# A helical minibinder against a Clostridium DUF2442 protein

The starting design is an 84-residue helical minibinder that lays two helices against the strands and loops of its target, a DUF2442 domain-containing protein from Clostridium. All structures and binding outcomes here are computed, not measured.

Target: MRKLKIVSVECAVVEENYMLLIYFTDGEVKRFDMKPYLKYGLFKELKSKEKFDKVYVDAMDEIVWQNGSGIGADTLYIKGEKDDTIKSIIRTNG

Starting binder: DKELTQATAEGFAAIRYMKRVAEDPATRKRVAALKQRMREDLQKVKNEKQRRELLETIAEIMKLAAIVEKEHEARMAAGGGNNQ

Predicted complex (target, then binder):
Amino acid sequence: MRKLKIVSVECAVVEENYMLLIYFTDGEVKRFDMKPYLKYGLFKELKSKEKFDKVYVDAMDEIVWQNGSGIGADTLYIKGEKDDTIKSIIRTNG
Amino acid sequence: DKELTQATAEGFAAIRYMKRVAEDPATRKRVAALKQRMREDLQKVKNEKQRRELLETIAEIMKLAAIVEKEHEARMAAGGGNNQ
Repeated sequence: MRKLKIVSVECAVVEENYMLLIYFTDGEVKRFDMKPYLKYGLFKELKSKEKFDKVYVDAMDEIVWQNGSGIGADTLYIKGEKDDTIKSIIRTNG
Repeated sequence: DKELTQATAEGFAAIRYMKRVAEDPATRKRVAALKQRMREDLQKVKNEKQRRELLETIAEIMKLAAIVEKEHEARMAAGGGNNQ
């Protein structure tokens, strides 16, 4: 049964105020607020803008930072806030 | 910046399409290179010049996607797989 977790992260873009704009492989675009996470573990180092800005997508579809911290695609998809501009892109795949 | 977000999402959709249907090895390598360049450009956007650079990369992607689509449709008409 093919449901959840078939969606991967295509790209993650740093925006102001520790926001991430996430492009998913199903055409969805969502914003994720990192601020609540910056008080925990390795995420504390990401308060440094230089380090926060160096986010990338690894082979496991997680966003990761140089220090080894990361967030999975499912968390980003579930907790991210939808960007309404993407609806026309979903239709281009039909 | 809704326009940039929309264009960026369309660019990634075009890349996904080309990865699925392009058969020519040189084309597949160019698609991979354009994806990487798009990701790099996207991470750098801070001003209008960098915004234009990203949009130019996306335009390049969309242009290639149109070529790949025409080639794919021609192969399907000539008796390849049938999705048309």

Target residues are always identified as such; all others belong to the binder. On helix 1, Thr5, Thr8, Ala9 and Phe12 gather around target Tyr23, joined by Leu42 from helix 2. Arg16 and Lys35 form salt bridges with target Glu10, while Arg39 and Gln43 hydrogen-bond to the target's backbone. Each trial modifies the best design so far, called the parent.

## Helix 1 and the target's loops

Trial 1. Introduced into the binder, Lys2Val improves predicted affinity. Valine rests against target Thr85 as lysine did, and Thr5 gains contact with target Leu21. A compact nonpolar group may help this end of the helix settle. Val2 is kept.

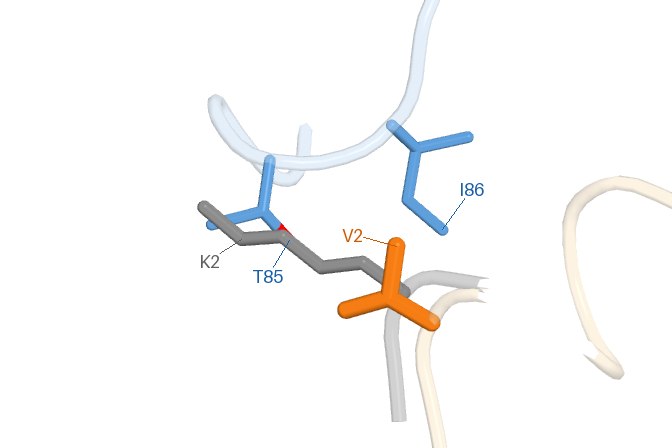
Lys2Val beside target Thr85 and Ile86, with the old side chain gray, the new one orange and target residues blue. Here and below, any dashes link polar atoms that lie close in one sampled model; the discussion ignores those that don't recur across predictions.

Trial 2. The Glu10Met variant is predicted to perform worse than the parent. Glutamate grazes target Ile89, whereas methionine finds no lasting partner. Thr5 also loses target Leu21, and Gln6 loses a hydrogen bond to the backbone of target Lys87.

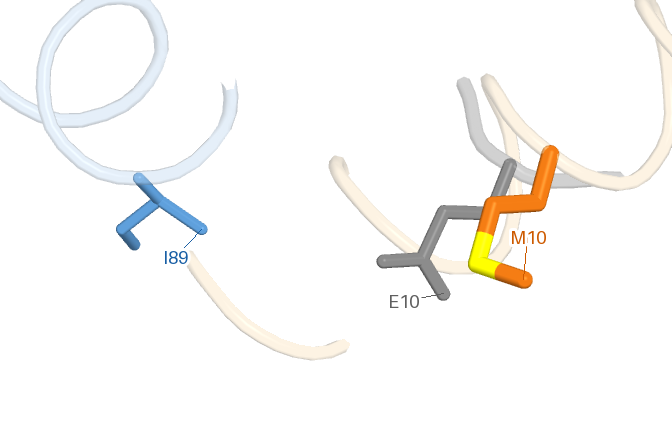
Glu10Met with target Ile89.

## Around target Glu10 and Tyr23

Trial 3. With Arg16Met applied, predicted binding is greatly reduced. Arginine pairs with target Glu10 and hydrogen-bonds to the backbone of target Thr25. Methionine can do neither, and the variant has no reliable docked position.

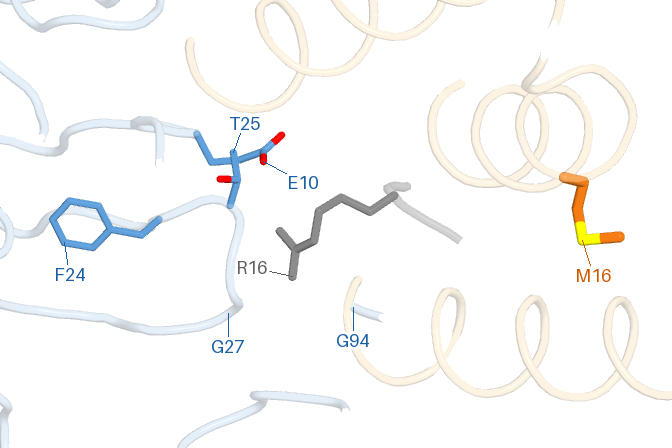
Arg16Met overlaid on the parent's pose, near target Glu10 and Thr25.

Trial 4. Arg16Gln severely compromises predicted affinity, again leaving the placement uncertain. Glutamine can donate hydrogen bonds but is shorter and neutral, which suggests that arginine's charge and reach matter here.

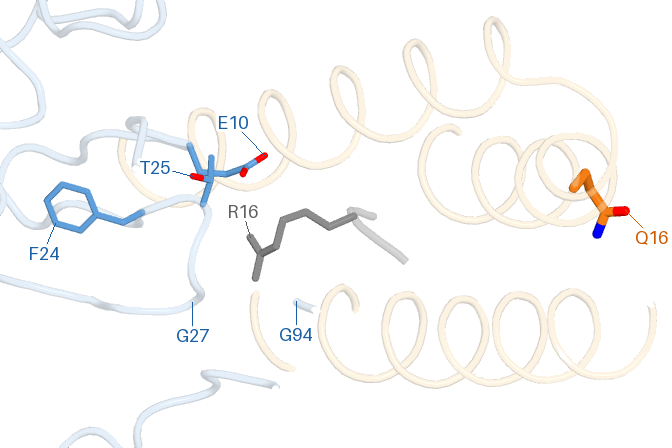
Arg16Gln overlaid on the parent's pose, near target Glu10 and Thr25.

Trial 5. The variant with Thr8Ser, Phe12Tyr, Arg20Lys and Gln43Met performs far worse than the parent in the prediction, with no dependable pose. The swaps alter two partners of target Tyr23, along with the residues that hydrogen-bond to the backbone at target Asn93 and Ala12. No single swap can be blamed.

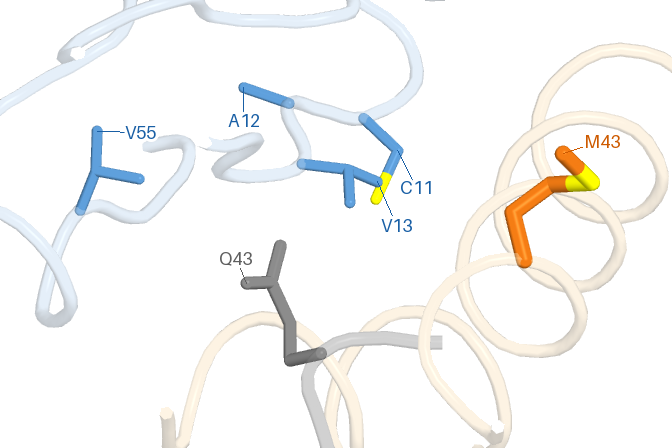
Gln43Met overlaid on the parent's pose, near target Cys11, Ala12 and Val13.

Trial 6. With Thr5Ile, Ala7Leu and Thr8Ala applied, binding is predicted to be enhanced. Ile5 retains threonine's contacts with target Leu21, Tyr23 and Ile86 and adds target Val29. Ala8 still meets target Tyr23, while position 7 stays clear of the target. Val2 gains target Ile86 and Arg16 packs against target Glu10, although Gln6 loses its hydrogen bond. Better filling of a hydrophobic patch is a plausible reason, but the credit is shared. All three swaps carry forward.

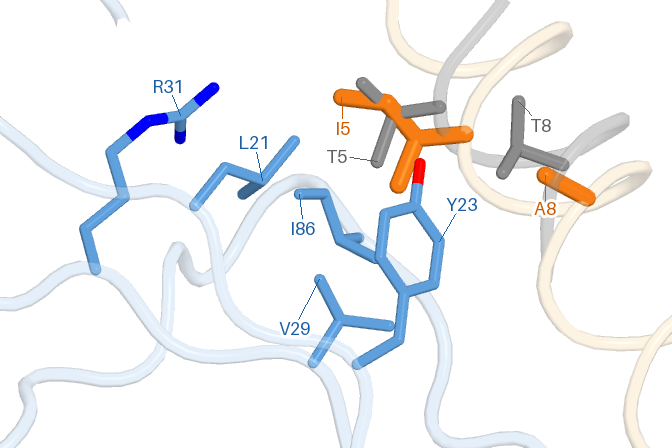
Thr5Ile and Thr8Ala among target Leu21, Tyr23, Val29 and Ile86.

Trial 7. Together, Val2Phe, Phe12Ser, Arg16Pro and Tyr17Phe sharply lower predicted affinity, and no convincing complex emerges. Serine removes the ring that lies against target Glu10, Cys11 and Tyr23. Proline removes the salt bridge and tends to break helices. Either could be costly, as could the changes beside target Thr85 and Gly94.

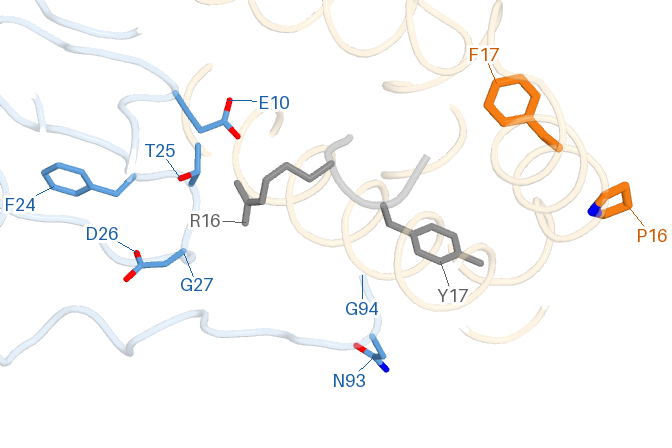
Arg16Pro and Tyr17Phe overlaid on the parent's pose, near target Glu10, Thr25 and Gly94.

Trial 8. The Ala9Trp variant is expected to bind far worse than the parent and cannot be placed with confidence. Alanine's methyl group sits against target Tyr23 and Ile89, where there is probably no room for an indole ring.

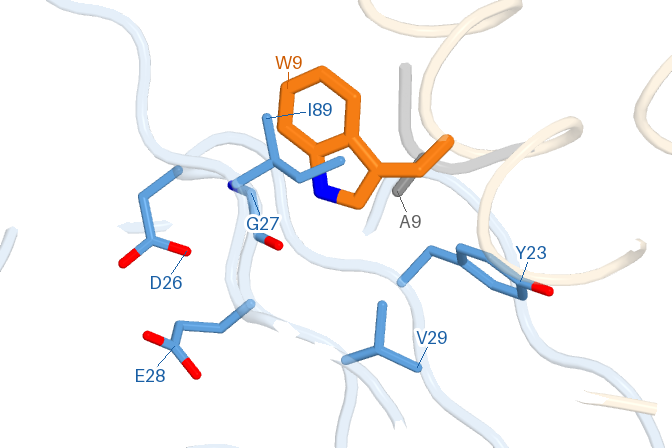
Ala9Trp with target Tyr23, Val29 and Ile89.

## Along helix 1 and the target's C-terminal stretch

Trial 9. With Arg20Glu applied, modelled binding is enhanced. Arginine only brushes target Thr92, Asn93 and Gly94, and glutamate has no steady partner. Gln6 regains its hydrogen bond to target Lys87, while Arg16 loses some packing against target Glu10. These shifts do not clearly explain the gain. Glu20 joins the parent.

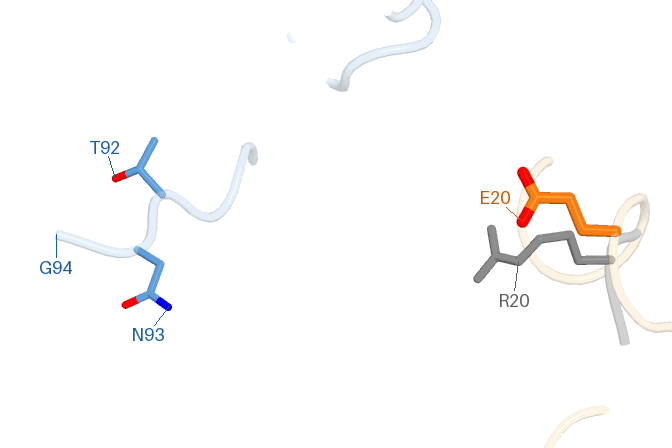
Arg20Glu with target Thr92, Asn93 and Gly94.

Trial 10. Introduced into the binder, Glu10Asp badly compromises predicted affinity. The shorter side chain only skims target Ile89, and Gln6 loses both its packing and its hydrogen bond with target Lys87. Aspartate's weaker preference for helices may contribute, since the contact changes seem small for such a drop.

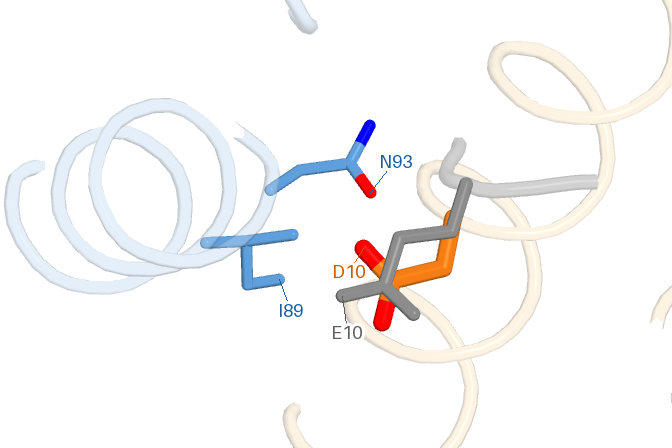
Glu10Asp with target Ile89 and Asn93.

Trial 11. The variant with Val2Thr, Ile5Met, Ala8Trp and Ala9Glu is predicted to perform far worse than the parent, without a settled pose. All four positions normally make nonpolar contacts. Replacing both alanines beside target Tyr23 with larger residues, one of them charged, likely crowds the interface, though the effects cannot be separated.

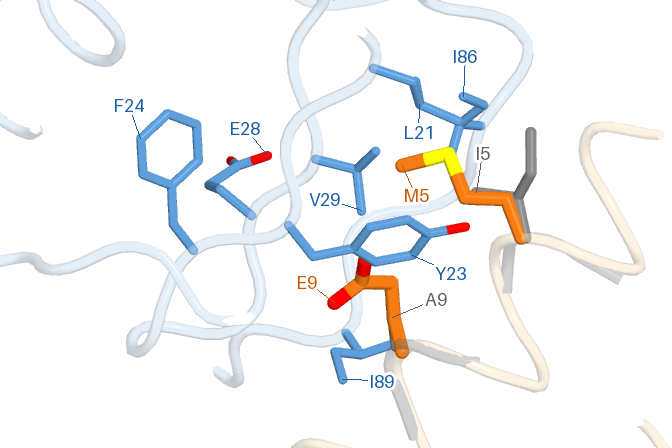
Ile5Met and Ala9Glu overlaid on the parent's pose, near target Leu21, Tyr23 and Ile89.

## The rim and the outer surface

Trial 12. With Glu10Gln, Met38His, Ala59Pro and Glu69Lys applied, binding is expected to be enhanced. Gln10 touches target Ile89 more lightly than glutamate did, and the other three positions have no steady target contact before or after. Gln43 gains packing against target Cys11, but the source of the improvement is unclear. All four swaps are retained.

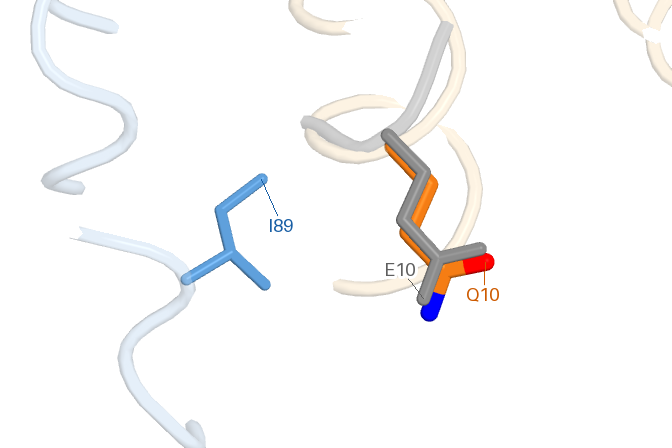
Glu10Gln with target Ile89.

Trial 13. Gly79Lys leaves predicted affinity about the same. Neither residue engages the target from this position on helix 3, and the parent keeps its glycine.

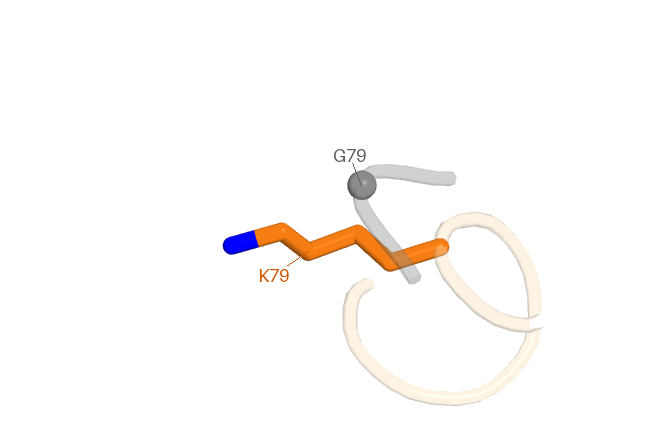
Gly79Lys, with no target residue close enough to be drawn.

## The patch at target Leu21, Tyr23 and Val29

Trial 14. The Ile5Glu variant performs worse than the parent in the model. Glutamate still lies against target Leu21, Tyr23 and Val29 and forms a salt bridge with target Arg31. However, it brings negative charge near target Glu15 and Asp83, and positions 2 and 5 both lose target Ile86. Repulsion and lost packing apparently outweigh the new ion pair.

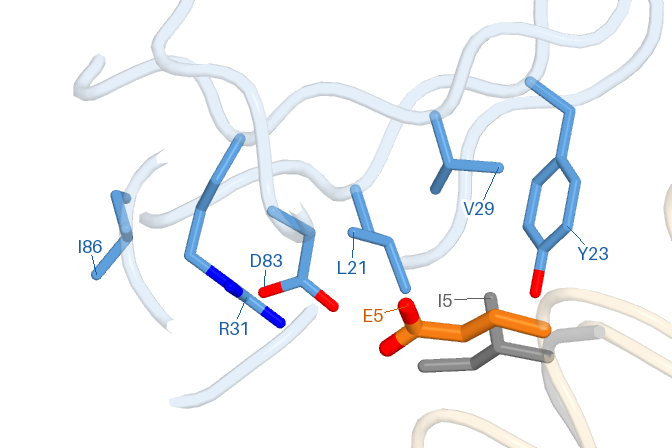
Ile5Glu among target Leu21, Tyr23, Val29, Arg31, Asp83 and Ile86.

Trial 15. With Val2Ile, Ile5Val, Phe12Met and Leu42Gln applied, predicted binding falls steeply and the docking is uncertain. The first two swaps are conservative. The others remove an aromatic ring and add a polar group where the binder covers target Cys11 and Tyr23, making them likelier, though unproven, causes.

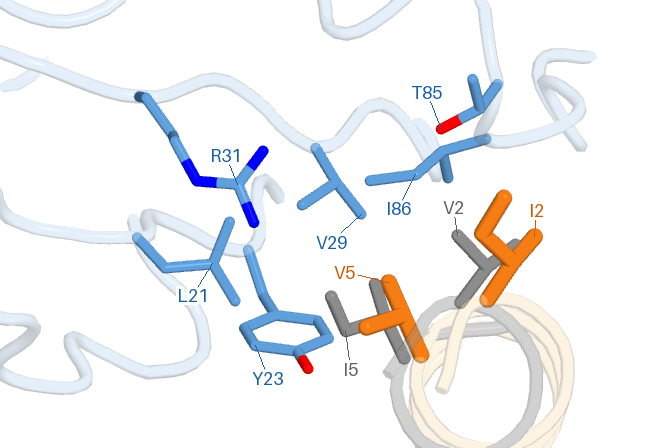
Ile5Val and Val2Ile overlaid on the parent's pose, near target Leu21, Tyr23, Thr85 and Ile86.

Trial 16. Introduced together, Val2Ala, Ile5Val, Ala8Ser and Arg39Gly compromise predicted affinity. Ala2 scarcely reaches target Thr85 and Ile86, and Val5 loses target Leu21. Gly39 gives up arginine's hydrogen bond to the backbone of target Glu10 and its packing against target Val57, and merely grazes target Cys11. Ser8 adds a hydrogen bond to target Tyr23, seemingly too little to compensate.

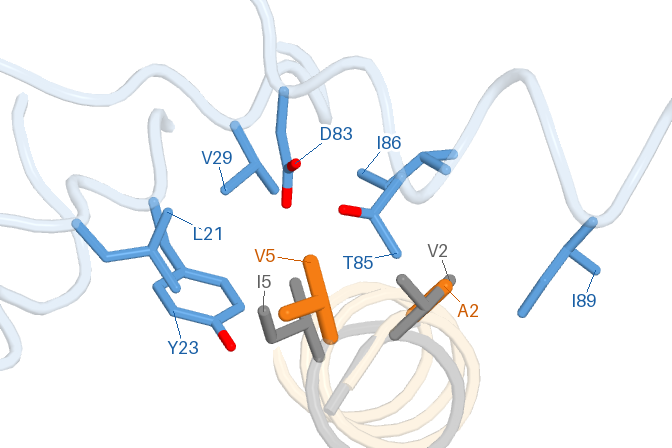
Ile5Val and Val2Ala near target Leu21, Tyr23, Val29, Thr85 and Ile86.

## What the target asks of a binder

The best design comes from trial 12 and carries Lys2Val, Thr5Ile, Ala7Leu, Thr8Ala, Glu10Gln, Arg20Glu, Met38His, Ala59Pro and Glu69Lys. Its interface is modelled with confidence, and it is predicted to bind far better than the start.

Final binder: DVELIQLAAQGFAAIRYMKEVAEDPATRKRVAALKQRHREDLQKVKNEKQRRELLETIPEIMKLAAIVKKEHEARMAAGGGNNQ

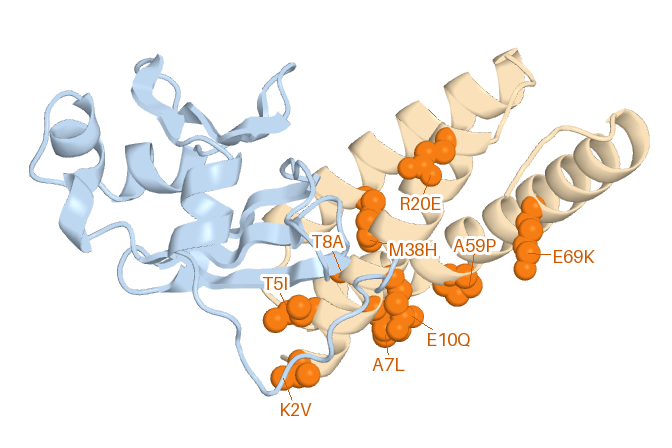
The final complex, with the target pale blue, the binder pale orange and side chains that differ from the start as orange spheres.

The predictions favor close nonpolar packing around target Tyr23: branched side chains at positions 2 and 5, and small ones at 8 and 9. Phe12 and Leu42 extend this cover over target Cys11, though neither is tested alone.

Beside that patch, they favor Arg16 paired with target Glu10. The best design also preserves the Lys35 salt bridge and the hydrogen bonds from Arg39 and Gln43 to the target's backbone. At the rim, position 10 accommodates glutamate or glutamine, and position 20 does better with glutamate than arginine.

The changes they disfavor are bulk at position 9, negative charge at 5, methionine or aspartate at 10, and loss of the arginine at 16.